Designing a minibinder against a Fictibacillus MarR-type protein

The target is an HTH marR-type domain-containing protein from Fictibacillus.

Target sequence: MKRESINFIVLLQTVVNIKDEITNGESLGFIQVHMLLLVKKYKNMTVTEIALKMYVKQPSVSALSDKLIKKGLIQRKYNQLDRRSVSISLSDNGMVKAEQLKRKTEDIMKRMEENISLEERIVFNQILSKIDV

Starting binder: MRELVREVLRALFRDDDNDEEALRELEEDPPRGADFLYSIFKDLFGIAGNWFFSRRFFLRFFR

Here is the predicted structure of the unmutated complex.
Amino acid sequence: MKRESINFIVLLQTVVNIKDEITNGESLGFIQVHMLLLVKKYKNMTVTEIALKMYVKQPSVSALSDKLIKKGLIQRKYNQLDRRSVSISLSDNGMVKAEQLKRKTEDIMKRMEENISLEERIVFNQILSKIDV
Amino acid sequence: MRELVREVLRALFRDDDNDEEALRELEEDPPRGADFLYSIFKDLFGIAGNWFFSRRFFLRFFR
């Protein structure tokens, strides 16, 4: 196995560990957190837009939405001009929760970045640019 | 690299109640599963950090 592949596997495991920290003490799964933060960032999103951003099919987005609606965190709105267009937005409770989750995620990411120097991150990104160009 | 995608997906969904439809969809289509993992890095972790992952670079580790 190439050294880069081993390092990438460790990075993925670190992401799983960060997921456990984000969801700790929450009644939400990680994919639900992902969707809430996405909807917070873009304000209102159609089911189609969410599916594109998350790389999942629309039925899976609808199933996730049903669960978050039951928890009172999101709501569906139908476009009066296009009844086939369904948008998802945060409820008031959903906005409060999403803001808490965003800050929790930012704090975790900040702690992770404190273990890696700015120079190391710059070199890493430069290498990625050369590989991908 | 199907096994790595499935392993990470199962770990991410471990505490989810009834998100089995999304998990099944992603496990049965490893390229889509890898794209989903990219979306997490790009949108969820990339927003708060200064980490830049191209989709092409990220997916090479799932070949």

All structures and binding outcomes here are predictions from modeled complexes, not measurements.

Problem: What does I40V do in the binder's third helix?

Solution: It is predicted to be neutral. Valine is one carbon smaller than isoleucine but rests against the same target rings, F30 and H34, so the extra carbon seems dispensable. The starting design remains the parent.

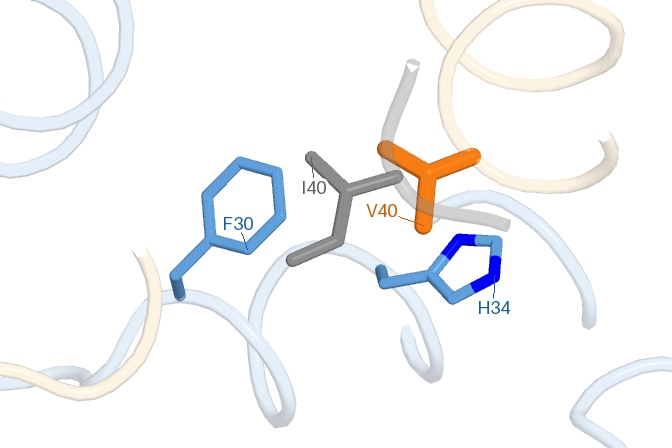
I40V beside target F30 and H34, with the old side chain gray, the new one orange and target residues blue. Here and below, any dashes link polar atoms that lie close in one sampled model; some don't hold up in repeat predictions, and the text doesn't count them.

Problem: How do F57N and R60K fare in the fourth helix?

Solution: Predicted binding is about the same, and neither is kept. Binder F57 lies against target L128 and I131, while the smaller, polar asparagine meets S129. Position 60 stays positive and only grazes the target's tail.

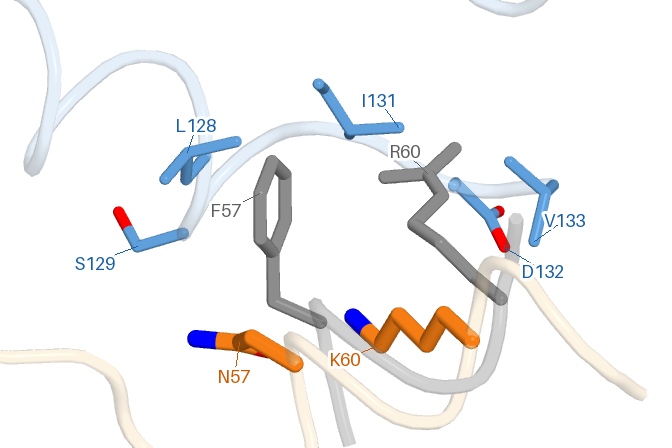
F57N and R60K with target L128, S129, I131, D132 and V133.

Problem: What happens with R14M, D19E and I40N?

Solution: The trio is predicted to be deleterious and is dropped. In the parent, loop residues R14 and D19 form salt bridges with target D20 and K67. Methionine cannot pair that way, and asparagine puts a polar group beside target F30. These are only suspects, since the variant has no reliable modeled pose.

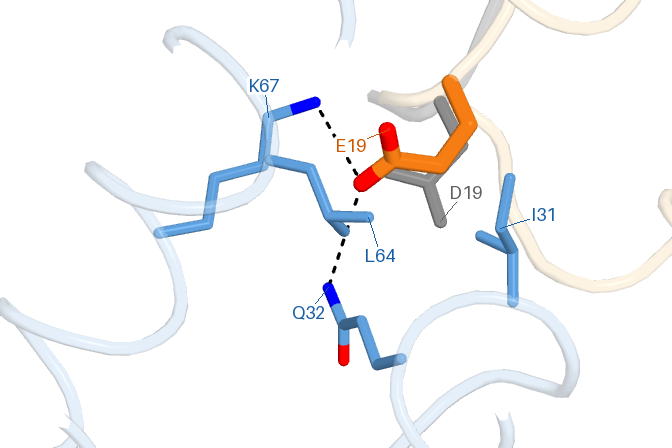
D19E with target I31, Q32, L64 and K67.

Problem: What if I40V comes with D43S, a turn along the helix?

Solution: This pair is predicted to boost binding and becomes the parent. V40 keeps its target partners, and position 43 only brushes target H34 as either aspartate or serine. Nearby, binder F45 gains target M112, and binder I47 gains T105 and E106. Since I40V alone is neutral, D43S appears to make the difference, perhaps by letting the helix settle differently.

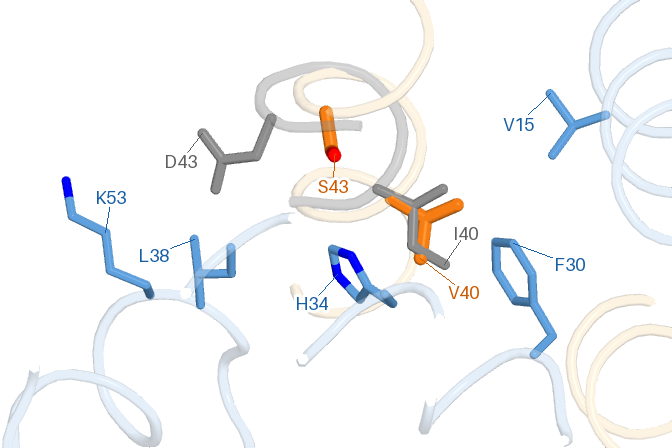
I40V and D43S with target V15, F30, H34, L38 and K53.

Problem: How does the binder respond to M1H, D19N, E21M and R55I?

Solution: Together they are predicted to diminish binding, so the parent stays. Neutral N19 loses the salt bridge to target K67 and the packing on I31, and its neighbor N18 loses a backbone hydrogen bond to K67. M21, in the second helix, gains target P59 and S60, while positions 1 and 55 contribute little either way. The loosened loop is a plausible cause.

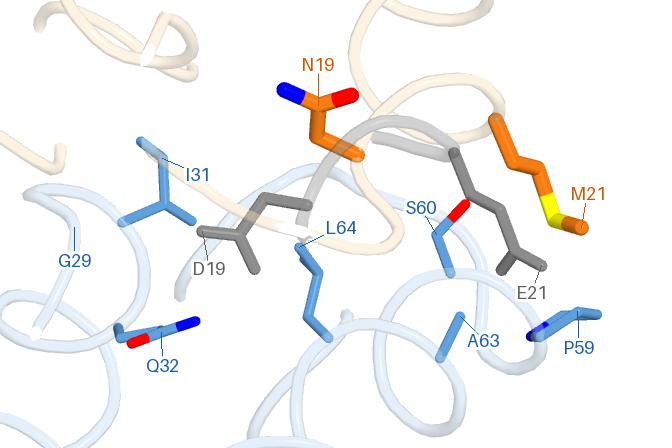
D19N and E21M with target G29, I31, Q32, P59, S60, A63 and L64.

Problem: What comes of A22I and R56Q?

Solution: The prediction is neutral, and both are set aside. In the second helix, isoleucine reaches target V56, S60 and L64, filling space that alanine leaves. However, binder L26 loses target V56, and Q56 gives up arginine's faint contact with the target's tail. Gains and losses may cancel.

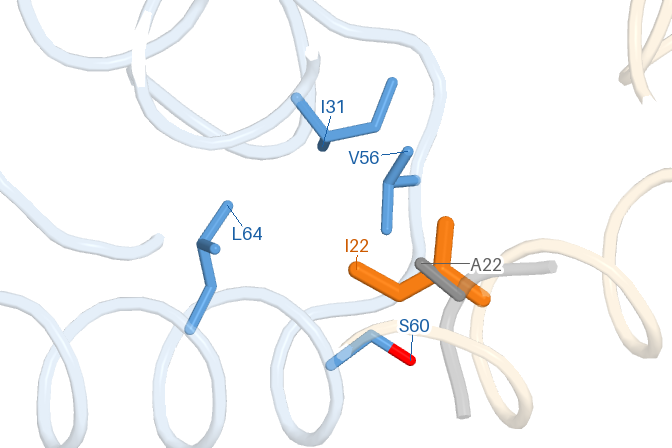
A22I with target I31, V56, S60 and L64.

Problem: What is the effect of L12F in the first helix?

Solution: It is predicted to be neutral and is not kept. The ring retains leucine's contacts with target K19 and F30 and adds V15 and V16. The site evidently has room, but more contact brings no clear benefit.

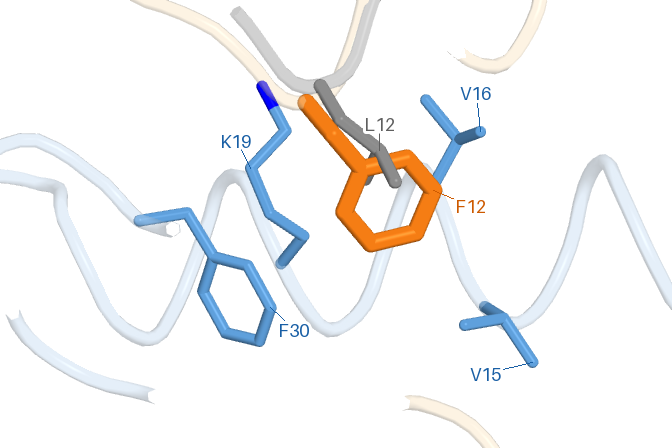
L12F with target V15, V16, K19 and F30.

Problem: And R14N, in the loop after that helix?

Solution: Predicted binding hardly changes, and the parent stands. Here R14 only skims target K19, as does asparagine, so there seems to be little to lose.

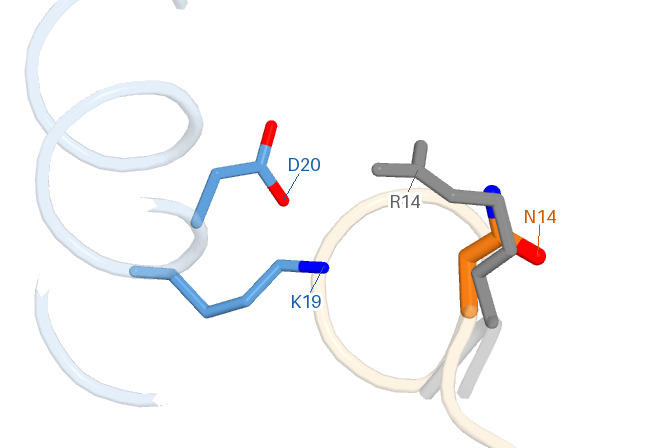
R14N with target K19 and D20.

Problem: What does F57N do on its own?

Solution: It is predicted to be beneficial and is carried forward. The fourth helix trades packing on target L128 and I131 for a hydrogen bond to the backbone of K130, and binder F61 gains target I127. An amide may suit the exposed backbone of this tail. The earlier neutral result involved both R60K and a different parent, so that suitability seems to depend on context.

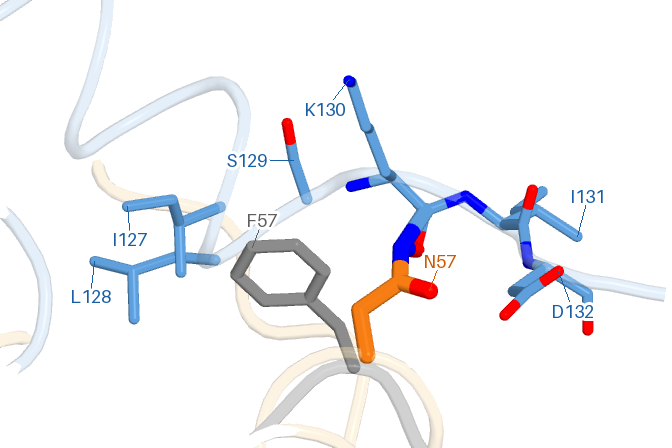
F57N with target I127, L128, S129, K130, I131 and D132.

Problem: How do F36E, F52K and F53M play out?

Solution: They are predicted to diminish binding sharply and are discarded. Binder F36, in the third helix, spans target I31, H34, M54 and V56. Glutamate hydrogen-bonds to H34 but loses I31 and V56, and a charge on this greasy patch is probably costly. Loop residues K52 and M53 still touch the target around I127 to S129, though their share of the loss is unknown.

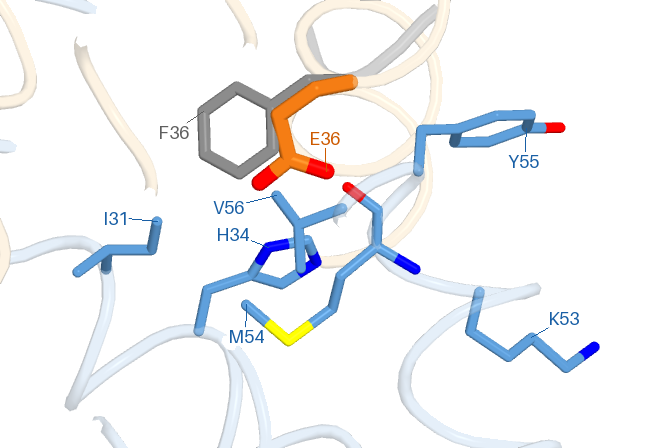
F36E with target I31, H34, K53, M54, Y55 and V56.

Problem: What about L4R with S54N?

Solution: The pair is predicted to be deleterious and is not adopted. In the first helix, position 4 moves from target L12 to F8, and binder A11 loses target V16 and K19. Loop residue S54 has a backbone hydrogen bond with target L128, whereas N54 has no stable contact. Either change could contribute.

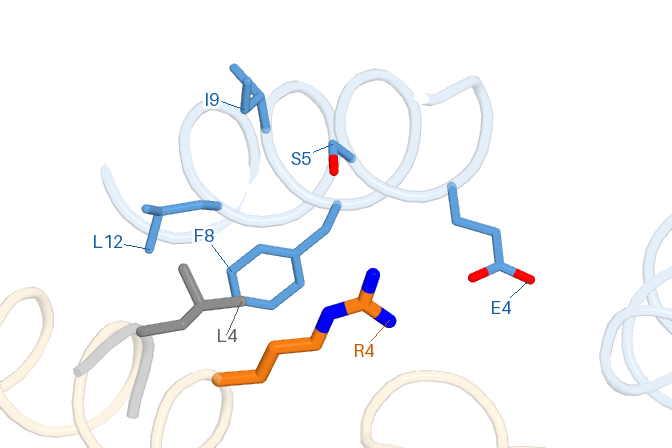
L4R with target E4, S5, F8, I9 and L12.

Problem: What follows from E25N, F41W and F58W?

Solution: Binding is predicted to diminish, so the parent is unchanged. In the second helix, shorter N25 loses glutamate's hydrogen bonds to target S60 and the K57 backbone. W41 keeps target L11 and V15 but loses L12, while W58 shifts from F8 to L12. The lost bonds or the bulkier rings could be responsible.

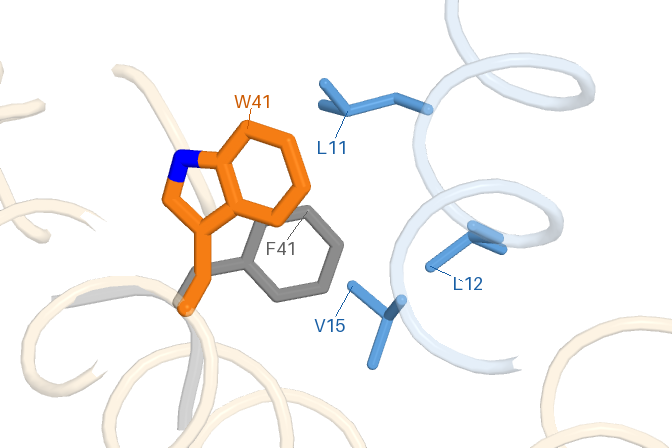
F41W with target L11, L12 and V15.

Problem: What if L4R and S54N are joined by L37I and F53I?

Solution: This set is predicted to be beneficial and becomes the parent. R4 again meets target F8, but N54 now makes a backbone hydrogen bond with target I127. Next door, I53 covers target I127 and L128, where phenylalanine reaches only L128. Position 37, in the third helix, has no lasting target contact. Because L4R and S54N are deleterious on the same parent, one or both isoleucines must matter, possibly by repositioning the loop.

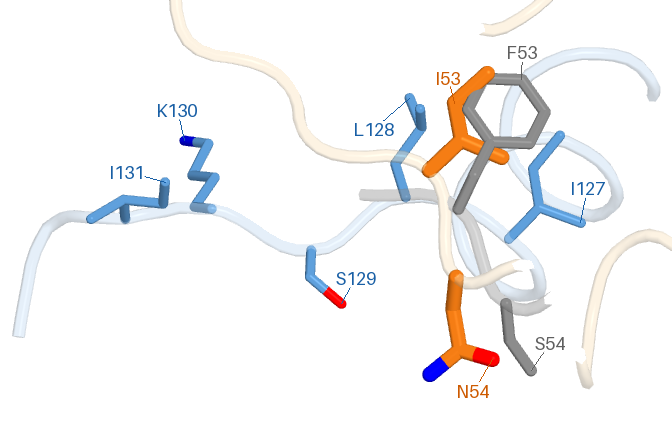
S54N and F53I with target I127, L128, S129, K130 and I131.

Problem: How are F13Y and V40R received?

Solution: They are predicted to be strongly deleterious and are dropped. In the parent, F13 ends the first helix against target I31, and V40 sits on target F30 and H34. Both edits add polarity at hydrophobic contacts, and arginine adds considerable length. No dependable pose emerges to show which matters more.

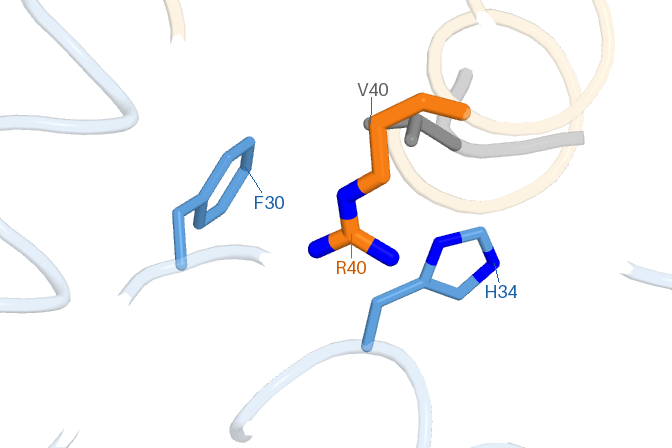
V40R with target F30 and H34.

Problem: What do A22I, A48G and W51E do together?

Solution: They are predicted to boost binding greatly, and all are kept. I22 packs against target I31, S60 and L64, well beyond alanine's reach. Glycine at the end of the third helix eases off target M109. Loop position 51 leaves target L128, S129 and K130 to form a salt bridge with K41, while binder N50 takes up L128. The new charge pair is an attractive explanation, but no variant isolates it.

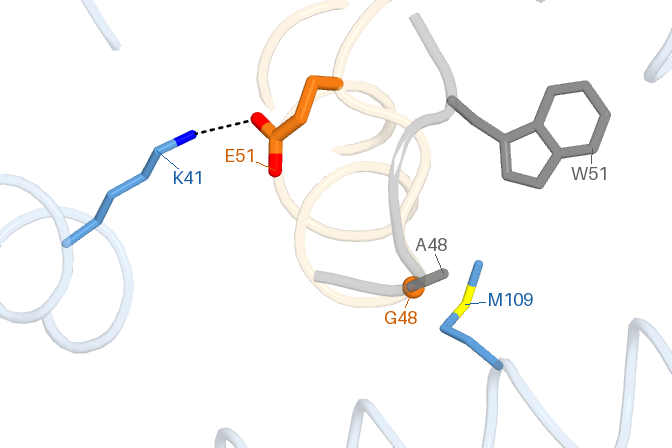
W51E and A48G with target K41 and M109, the old binder laid onto the new pose.

Problem: Where do A11T, G48V and R60F lead?

Solution: A large loss of binding is predicted, and the parent stays. T11, like alanine, makes only glancing contact from the first helix. V48 presses on target E106 and M109, where glycine leaves room, and F60 loses arginine's contact with target V133. Crowding at 48 could contribute, though the contacts do not settle it.

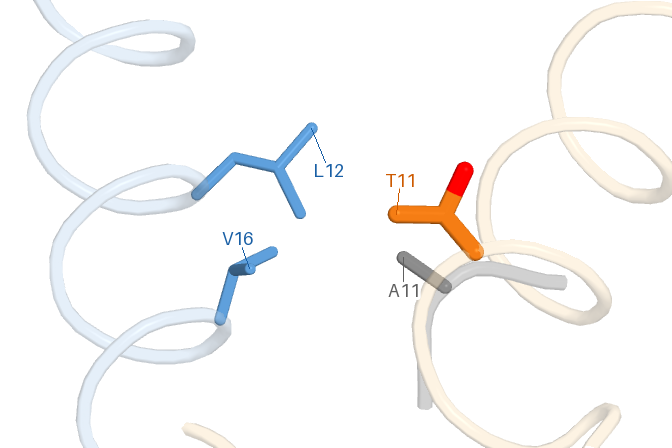
A11T with target L12 and V16.

Problem: What happens when L12F accompanies R32P and R56Y?

Solution: The combination is predicted to be highly deleterious and is rejected. No trustworthy pose is found. The parent's R32 hydrogen-bonds to the backbone of target Y55, and its R56 forms a salt bridge with target D132. Neither replacement preserves that chemistry, and proline may disturb the start of the third helix. L12F, neutral on an earlier parent, is the less likely cause.

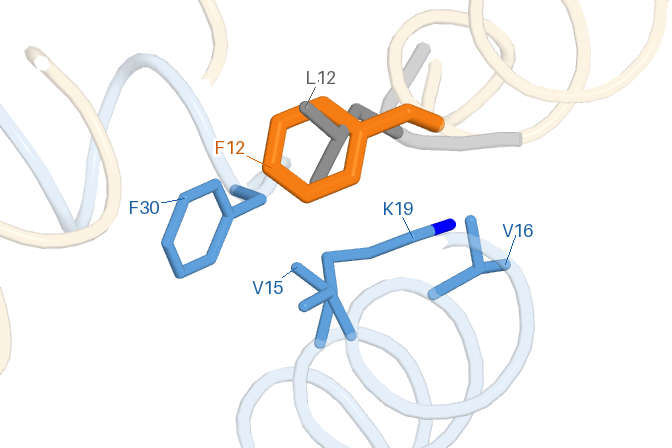
L12F with target V15, V16, K19 and F30.

Problem: What is the result of D15Q and F58D?

Solution: These edits are predicted to diminish binding greatly and are left behind. Loop residue Q15 gains a hydrogen bond to target T23, where aspartate only grazes K19. In the fourth helix, D58 loses phenylalanine's packing on target L11 and I127, and the whole pose shifts. Replacing a hydrophobic anchor with a charge is the likelier problem.

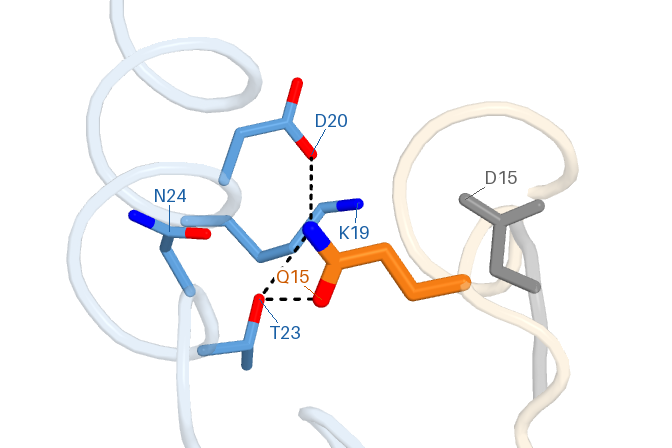
D15Q with target K19, D20, T23 and N24.

Problem: How does F41I fare in the third helix?

Solution: It is predicted to be strongly deleterious and is not kept. Isoleucine holds target V15 but loses L11, and binder R4 and V8 slip off target F8. Hydrophobicity alone seems insufficient here, and phenylalanine's reach and flat shape probably matter.

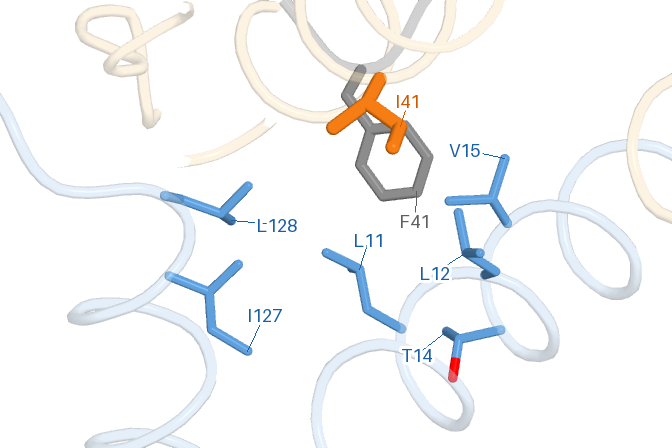
F41I with target L11, L12, T14, V15, I127 and L128.

The best design carries L4R, A22I, L37I, I40V, D43S, A48G, W51E, F53I, S54N and F57N. It has a confidently modeled interface and is predicted to bind far better than the starting design.

Final binder: MRERVREVLRALFRDDDNDEEILRELEEDPPRGADFIYSVFKSLFGIGGNEFINRRNFLRFFR

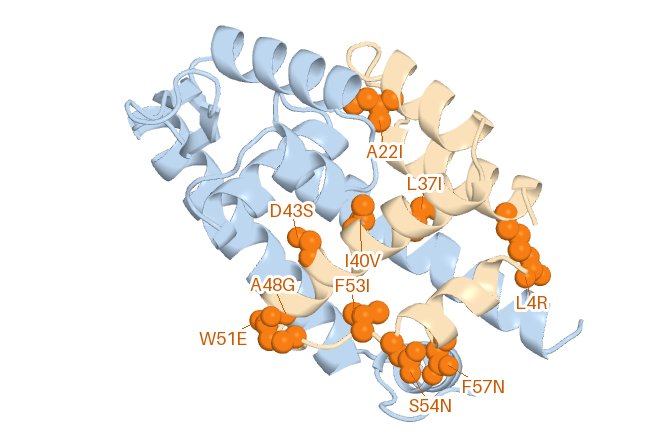
The final complex, with the target pale blue, the binder pale orange and side chains that differ from the start as orange spheres.

The predictions favor a binder that covers two hydrophobic areas of the target. Around target L11, V15 and I127, they favor phenylalanine at binder 41 and 58. Around target F30, I31, H34 and M54, they favor phenylalanine at 13 and 36, valine or isoleucine at 40, and leucine or phenylalanine at 12. The best design also has isoleucine at 22 and 53 and small residues at 43 and 48.

At the edges, the predictions favor polar partners: binder E25 for target S60, R32 for the Y55 backbone, E51 for K41, R56 for D132, and N54 and N57 for the backbone of the tail. They argue against isoleucine at 41, charges at 36, 40 or 58, and proline at 32. Of these warnings, only the one at 41 comes from a lone edit, and the others are inferred from combinations.